# An antibody Fv against nitrogen regulatory protein P-II 1

The target was nitrogen regulatory protein P-II 1, a bacterial signalling protein that helps control nitrogen assimilation. The site consisted mostly of loops, bordered by helix and strand residues, and was rich in basic side chains.

Target sequence: MKKIDAIIKPFKLDDVREALAEVGITGMTVTEVKGFGRQKGHTELYRGAEYMVDFLPKVKIEIVVPDDIVDTCVDTIIRTAQTGKIGDGKIFVFDVARVIRIRTGEEDDAAI

Starting Fv: VH: QVQLVQSGAEVKKPGASVKVSCKASGYTFTDYYMNWMRQAPGQGLEWMGWIDSRRGFTTYADKFQGRVTFTLDTSISTAYMELSRLRSDDTAVYYCARTDMLDGDPVAAFDIWGQGTLVTVSS VL: DVVMTQSPLSLPVTLGQPASISCRSSQSSSESGEVIELHWYLQKPGQSPQLLIYLVSNRFSGVPDRFSGSGSGTDFTLKISRVEAEDVGVYYCMQGDGDTNTFGQGTKLEIK

Modelled complex:
Amino acid sequence: MKKIDAIIKPFKLDDVREALAEVGITGMTVTEVKGFGRQKGHTELYRGAEYMVDFLPKVKIEIVVPDDIVDTCVDTIIRTAQTGKIGDGKIFVFDVARVIRIRTGEEDDAAI
Amino acid sequence: QVQLVQSGAEVKKPGASVKVSCKASGYTFTDYYMNWMRQAPGQGLEWMGWIDSRRGFTTYADKFQGRVTFTLDTSISTAYMELSRLRSDDTAVYYCARTDMLDGDPVAAFDIWGQGTLVTVSS
Amino acid sequence: DVVMTQSPLSLPVTLGQPASISCRSSQSSSESGEVIELHWYLQKPGQSPQLLIYLVSNRFSGVPDRFSGSGSGTDFTLKISRVEAEDVGVYYCMQGDGDTNTFGQGTKLEIK
């Protein structure tokens, strides 16, 4: 079991949701977040000066998937969310020790 | 030395297809995005889209969606642009260019350009 | 849909004098802290375009310091402090927006 967190540009959310549905992902959690990315690296040559850079709106998609479809999901998210520009976001993949469905007590693959 | 070398000039008839190659050297091909532009005679630059050199994913400008295809051969560090159903107004110089990078993030600027490939579409 | 408007479209300049090229975007400013993906290219006669300025104001490697970029919001400027014969060509601004890139119409710089 892996958990995939994808932090993406907000205008890509619907496209990513639809593309993930096409590869069989039926459940996800979406959180509105603010990102402070590596865009400030373009001005890192400023000597020690404090640089105020606002957080940019992002969305975080969270899904839990079986190990054998992790790469398919990651590739789907990248293909759909990338613009080739600064701020396209990041994907984090985590090991999940246990998944438990609250309603039934079903565990792991049965709970997803 | 970092460079992009494109295939030679082509003459095509309306309705045909053309495939332009762009061979990269002097850098790790799969670390950079490849962009395609065109320039009609006496006219300005027009962005056609890009390809992710590592994964082969593409974005096409709306004007070219359905007619253009970008492909790769990573074994020879080469990108390809194929334009189908050619019209006389597709006569242009076609350029490849890589995306500049800063700390591993694309800057969306094009730091290295190919020499250009003239494609002439004549009836 | 982004529209990039350059002015002037033709710029005759006396050798050694300053030159200024304007580029206006149809989209609003990123004064809220967003990174402005605005770049400048030079196409010398018979050559491929070359990058001059990236992200509004950063000179690309090997570009002489007589070139400078500035701007914010929708209005951007390329300045040449002292025009040299090798500066002849067509100057393009380009803005990235969403997952697309849009060039201005170009400004032809000539020595009069």

All structures and outcomes here were computed, with no affinity measurements behind them. Numbering is sequential along each chain, and antibody residues are marked heavy or light. Each mutant was compared with the baseline, the best design up to that point.

## Light CDR1 and heavy CDR3

The predicted effect of light Gly33Tyr on binding, judged against the starting baseline, was a reduction. The glycine had only grazed target Leu56, and the mutant could not be placed with confidence. A large ring may have been hard to fit at this point in the loop.

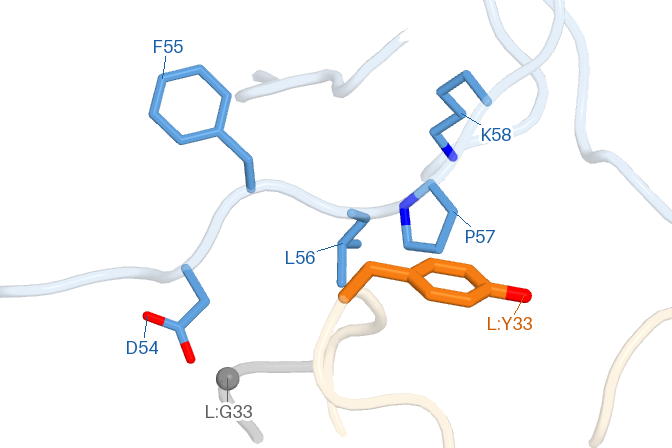
Light Gly33Tyr overlaid on the earlier pose, with the old residue gray, the new one orange and target Asp54 to Lys58 blue. Here and below, any dashes link polar atoms that lie close in one sampled model; the description keeps to bonds found in a majority of the models.

Versus the baseline, heavy Leu102Tyr was predicted to be the weaker binder. The leucine had made no consistent contact with the target, and the tyrosine mutant gave no reliable pose, so the contacts did not explain the loss.

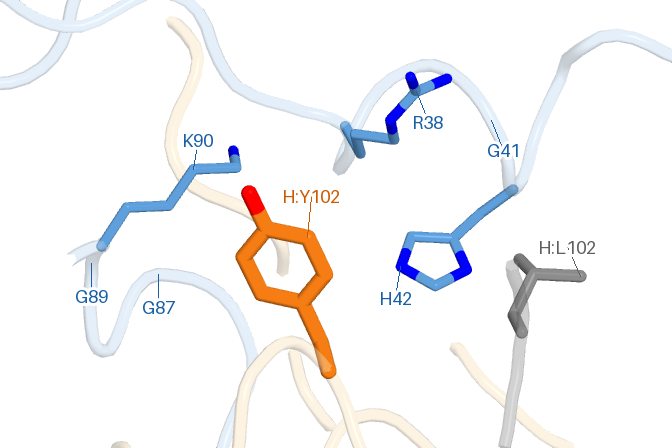
Heavy Leu102Tyr overlaid on the earlier pose, near target Arg38, His42 and Lys90.

The light Glu37Met mutant was modelled as engaging the target less strongly than the baseline did. The glutamate had lain against target Lys85 and hydrogen-bonded to the backbone of target Ile86, whereas methionine yielded no convincing complex. Methionine has similar reach but no carboxylate, which suggested that the polar tip mattered.

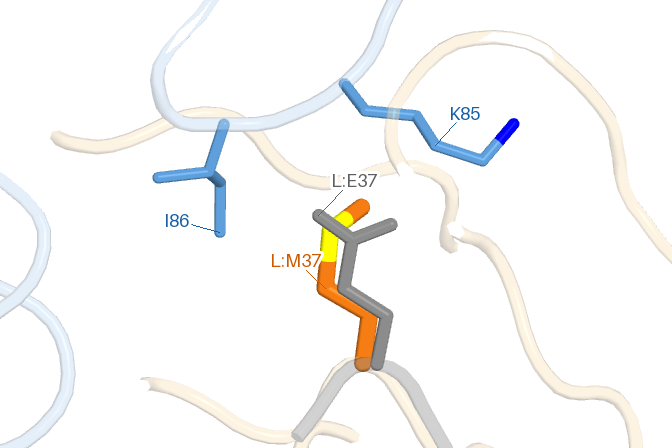
Light Glu37Met overlaid on the earlier pose, with target Lys85 and Ile86.

For light Val35Ile, the computed effect was a reduction in binding. The valine had brushed target Gln39 and Ile86, and with isoleucine the placement became uncertain. There may have been little room for an extra carbon, though such faint contacts were thin evidence.

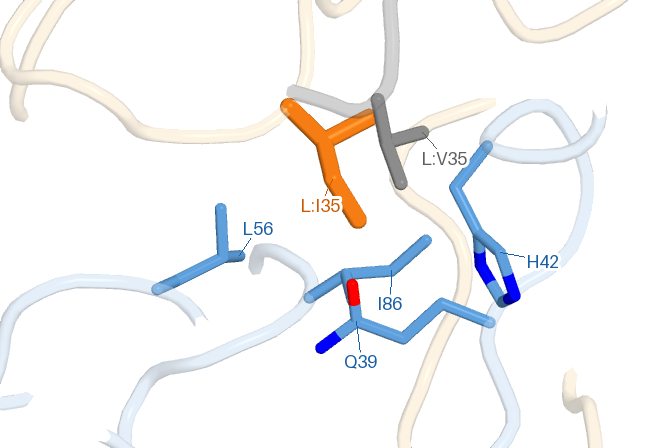
Light Val35Ile with target Gln39, His42, Leu56 and Ile86.

Against the baseline, heavy Gly104Thr was the stronger predicted binder, and the swap was carried forward. The glycine had no lasting contact, while the threonine just reached target Arg38. The pose also moved: heavy Ala108 came to rest on target Ile86, heavy Pro106 lost its backbone hydrogen bond to that residue, and heavy Trp50 left target Gly84. Threonine restricts a backbone more than glycine does, so the gain may have come from reseating the loop as much as from the new contact.

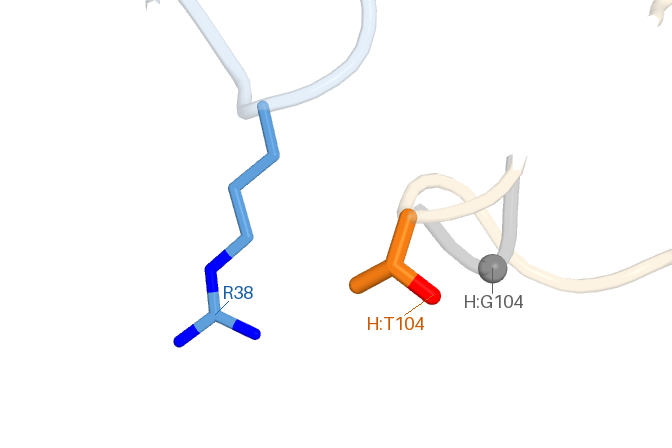
Heavy Gly104Thr near target Arg38, with the old binder overlaid on the new pose.

## Light CDR3 and the neighbouring heavy loops

Light Asp99Leu was predicted to engage the target far less strongly than the new baseline did. The aspartate had formed a salt bridge with target Lys12, and the mutant had no trustworthy pose. Leucine is roughly the same shape but cannot pair with a lysine, so the lost charge was the likely cause.

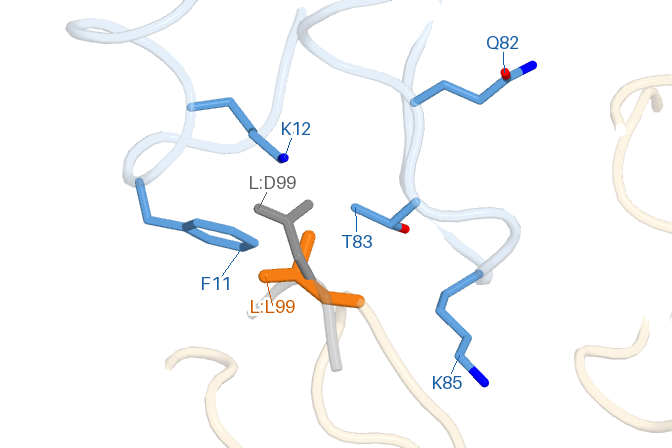
Light Asp99Leu with target Phe11, Lys12, Gln82, Thr83 and Lys85.

The modelled effect of heavy Trp50Gln was an improvement, and this mutant became the baseline. The tryptophan had leaned on target Gln82 and Thr83. Glutamine instead hydrogen-bonded to the backbone of target Thr83, and heavy Asp52 settled against target Gln82. This polar stretch, with its accessible backbone, seemed better served by a slim amide than by a bulky indole.

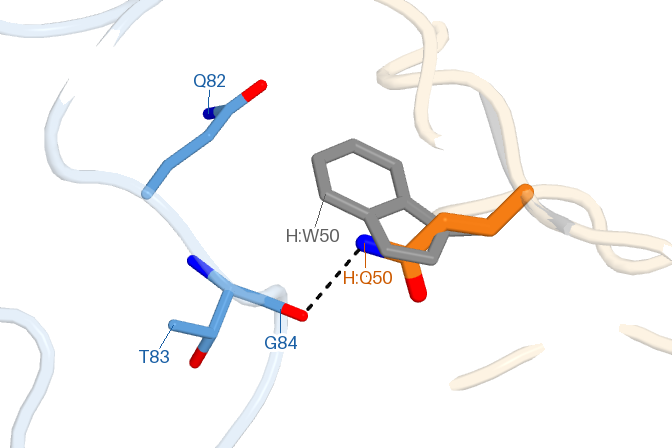
Heavy Trp50Gln with target Gln82, Thr83 and Gly84.

Versus that baseline, heavy Thr104Asp was computed to be much the weaker binder. By then the threonine was hydrogen-bonded to target Arg38, and with aspartate no dependable pose emerged. An acid might seem a natural partner for arginine, but this one fell between heavy Asp103 and Asp105. Repulsion along that acidic run may have distorted the loop in a way that neither glycine nor threonine did.

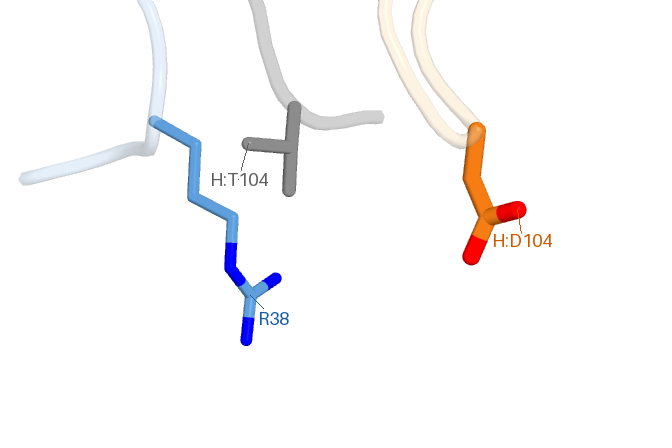
Heavy Thr104Asp overlaid on the earlier pose, with target Arg38.

Light Asp97Leu engaged the target more strongly in the prediction than the baseline did, and it was kept. Both side chains only skimmed target Lys85, so the direct contact did not account for the gain. Elsewhere, heavy Pro106 picked up packing against target Gln39, while light Glu34 lost its packing against target Lys9. The benefit was perhaps indirect, through how the antibody loops sat together.

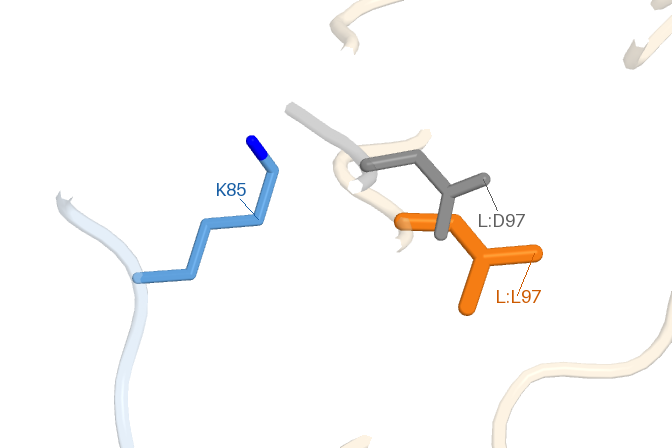
Light Asp97Leu beside target Lys85.

## The light CDR1 rim and the heavy CDR3 tip

Judged against the updated baseline, light Gly33Val reduced predicted binding. Glycine had been in glancing contact with target Leu56 and Pro57, and valine kept only the touch on Leu56. The salt bridge from light Glu34 to target Lys9 disappeared, as did the packing of heavy Asp105 against target Lys40. A branched side chain may have bent the loop enough to displace its neighbour.

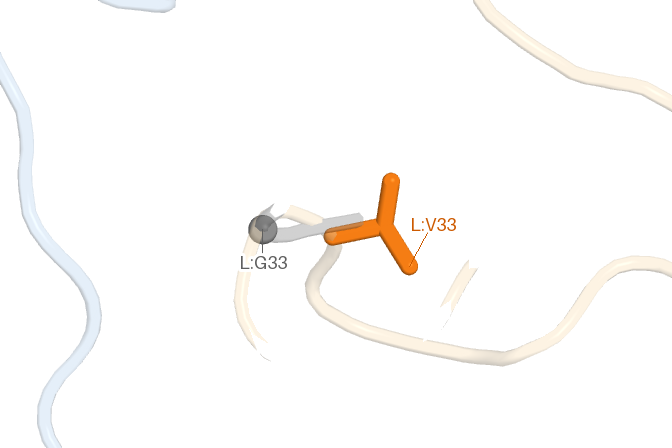
Light Gly33Val, with the old binder overlaid on the new pose and no target residue close enough to draw.

Light Glu31Asp was expected to be about as good a binder as the baseline, and it was not adopted. Neither acid held a steady contact with the target. Light Asn58 gained packing against target Lys40 while heavy Pro106 lost it against target Gln39, changes that may have offset each other.

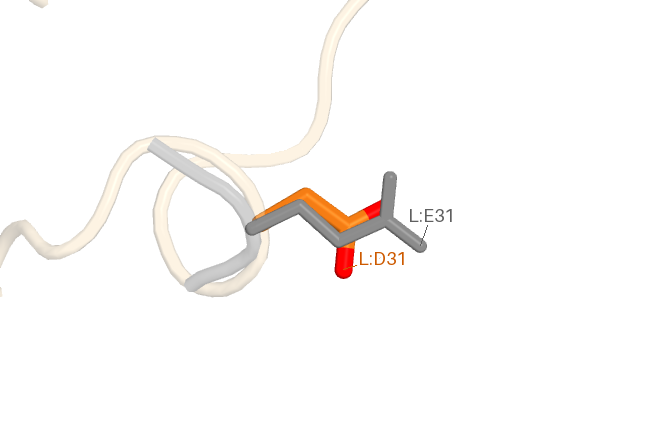
Light Glu31Asp, with no target residue near enough to show.

Heavy Pro106Thr was modelled as binding about as strongly as the baseline, which kept its proline. The ring had rested on target Gln39 and Ile86, and threonine retained only Ile86. A small side chain covering that isoleucine appeared to be enough.

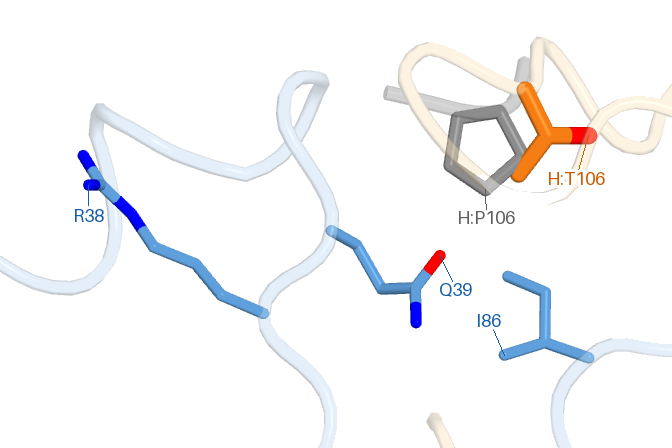
Heavy Pro106Thr with target Arg38, Gln39 and Ile86.

## The helix and strand flanks of the site

The predicted effect of heavy Arg55Gly was a reduction in binding. The arginine had formed a salt bridge with target Asp75 and lain against Ile78 on the same helix, while glycine held on to neither. Heavy Tyr33 also lost its hydrogen bond to target Gln82. Arginine probably suited this spot by offering both a charged tip and a long stem for packing.

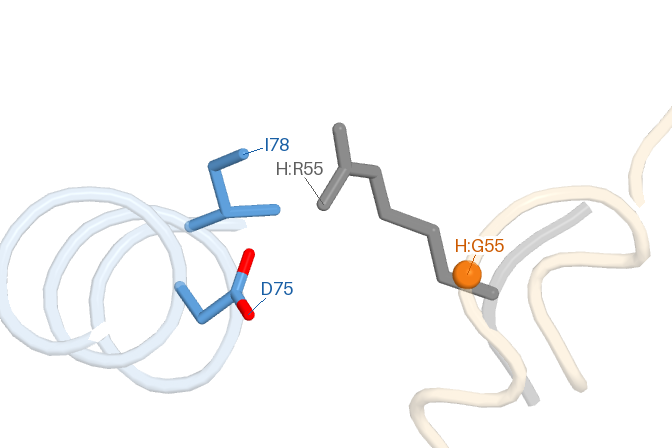
Heavy Arg55Gly with target Asp75 and Ile78.

Versus the baseline, light Gly33Asp came out as a roughly equal binder in the prediction, and glycine stayed. Aspartate packed against target Pro57, replacing the faint contacts with target Leu56 and Pro57. The position therefore did not strictly need glycine, and the trouble with tyrosine and valine more likely lay in their shape or hydrophobicity.

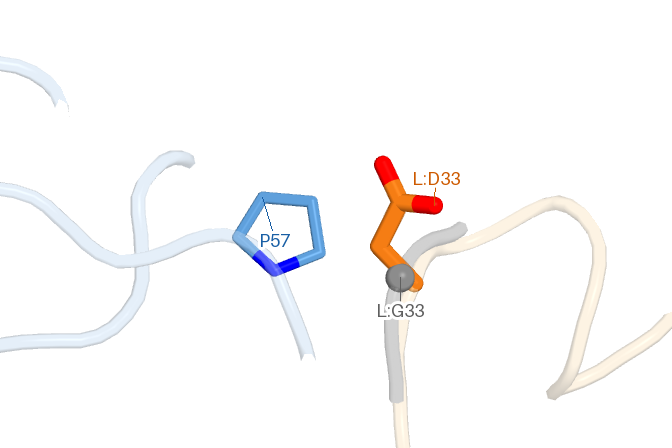
Light Gly33Asp beside target Pro57.

Heavy Tyr33Phe was computed to engage the target about as strongly as the baseline did, and it was not carried forward. The ring still lay on target Gln82 and Gly84, but the hydrogen bond to Gln82 went with the hydroxyl. The pose shifted, and heavy Asp105 lost its packing against target Lys40. The ring thus seemed to matter more than its hydroxyl.

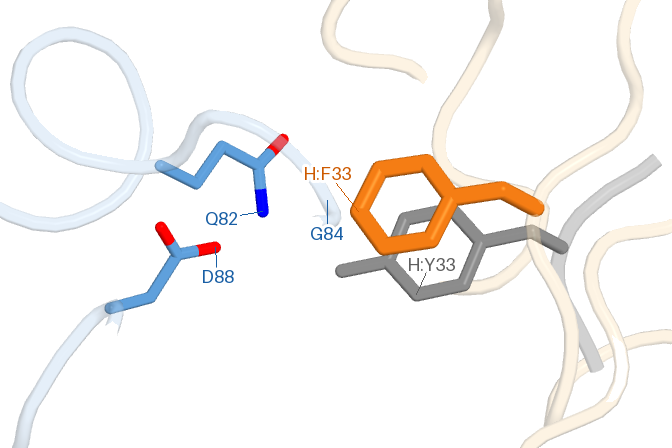
Heavy Tyr33Phe with target Gln82, Gly84 and Asp88.

## The interface as a whole

The best design combined heavy Gly104Thr, heavy Trp50Gln and light Asp97Leu. It was predicted to bind far better than the start, with moderate confidence in the modelled interface.

Final Fv: VH: QVQLVQSGAEVKKPGASVKVSCKASGYTFTDYYMNWMRQAPGQGLEWMGQIDSRRGFTTYADKFQGRVTFTLDTSISTAYMELSRLRSDDTAVYYCARTDMLDTDPVAAFDIWGQGTLVTVSS VL: DVVMTQSPLSLPVTLGQPASISCRSSQSSSESGEVIELHWYLQKPGQSPQLLIYLVSNRFSGVPDRFSGSGSGTDFTLKISRVEAEDVGVYYCMQGLGDTNTFGQGTKLEIK

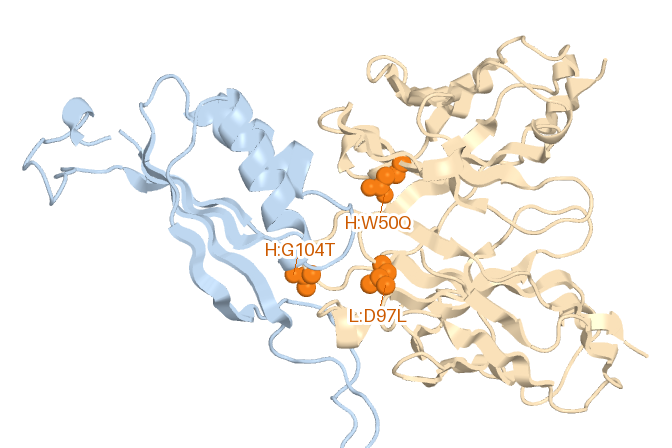
The final complex, with the target pale blue, the binder pale orange and the side chains that differ from the start as orange spheres.

The interface centred on the target loop from Gln82 to Ile86. At its polar end, the predictions favored glutamine over tryptophan at heavy 50 and accepted either tyrosine or phenylalanine at heavy 33. At the other end, heavy Pro106 and Ala108 and light Val35 and Leu55 surrounded target Ile86, whose backbone bonded to light Glu37.

Around that centre, the predictions favored well-placed charges: glutamate at light 37 beside target Lys85, aspartate at light 99 for target Lys12, and arginine at heavy 55 for target Asp75. A nearby basic residue did not always call for an acid, since threonine at heavy 104 and leucine at light 97 both outranked aspartate. The swaps to avoid, by these predictions, were those that removed the well-placed charges, put an acid at heavy 104, or added hydrophobic or aromatic bulk at light 33, light 35 or heavy 102.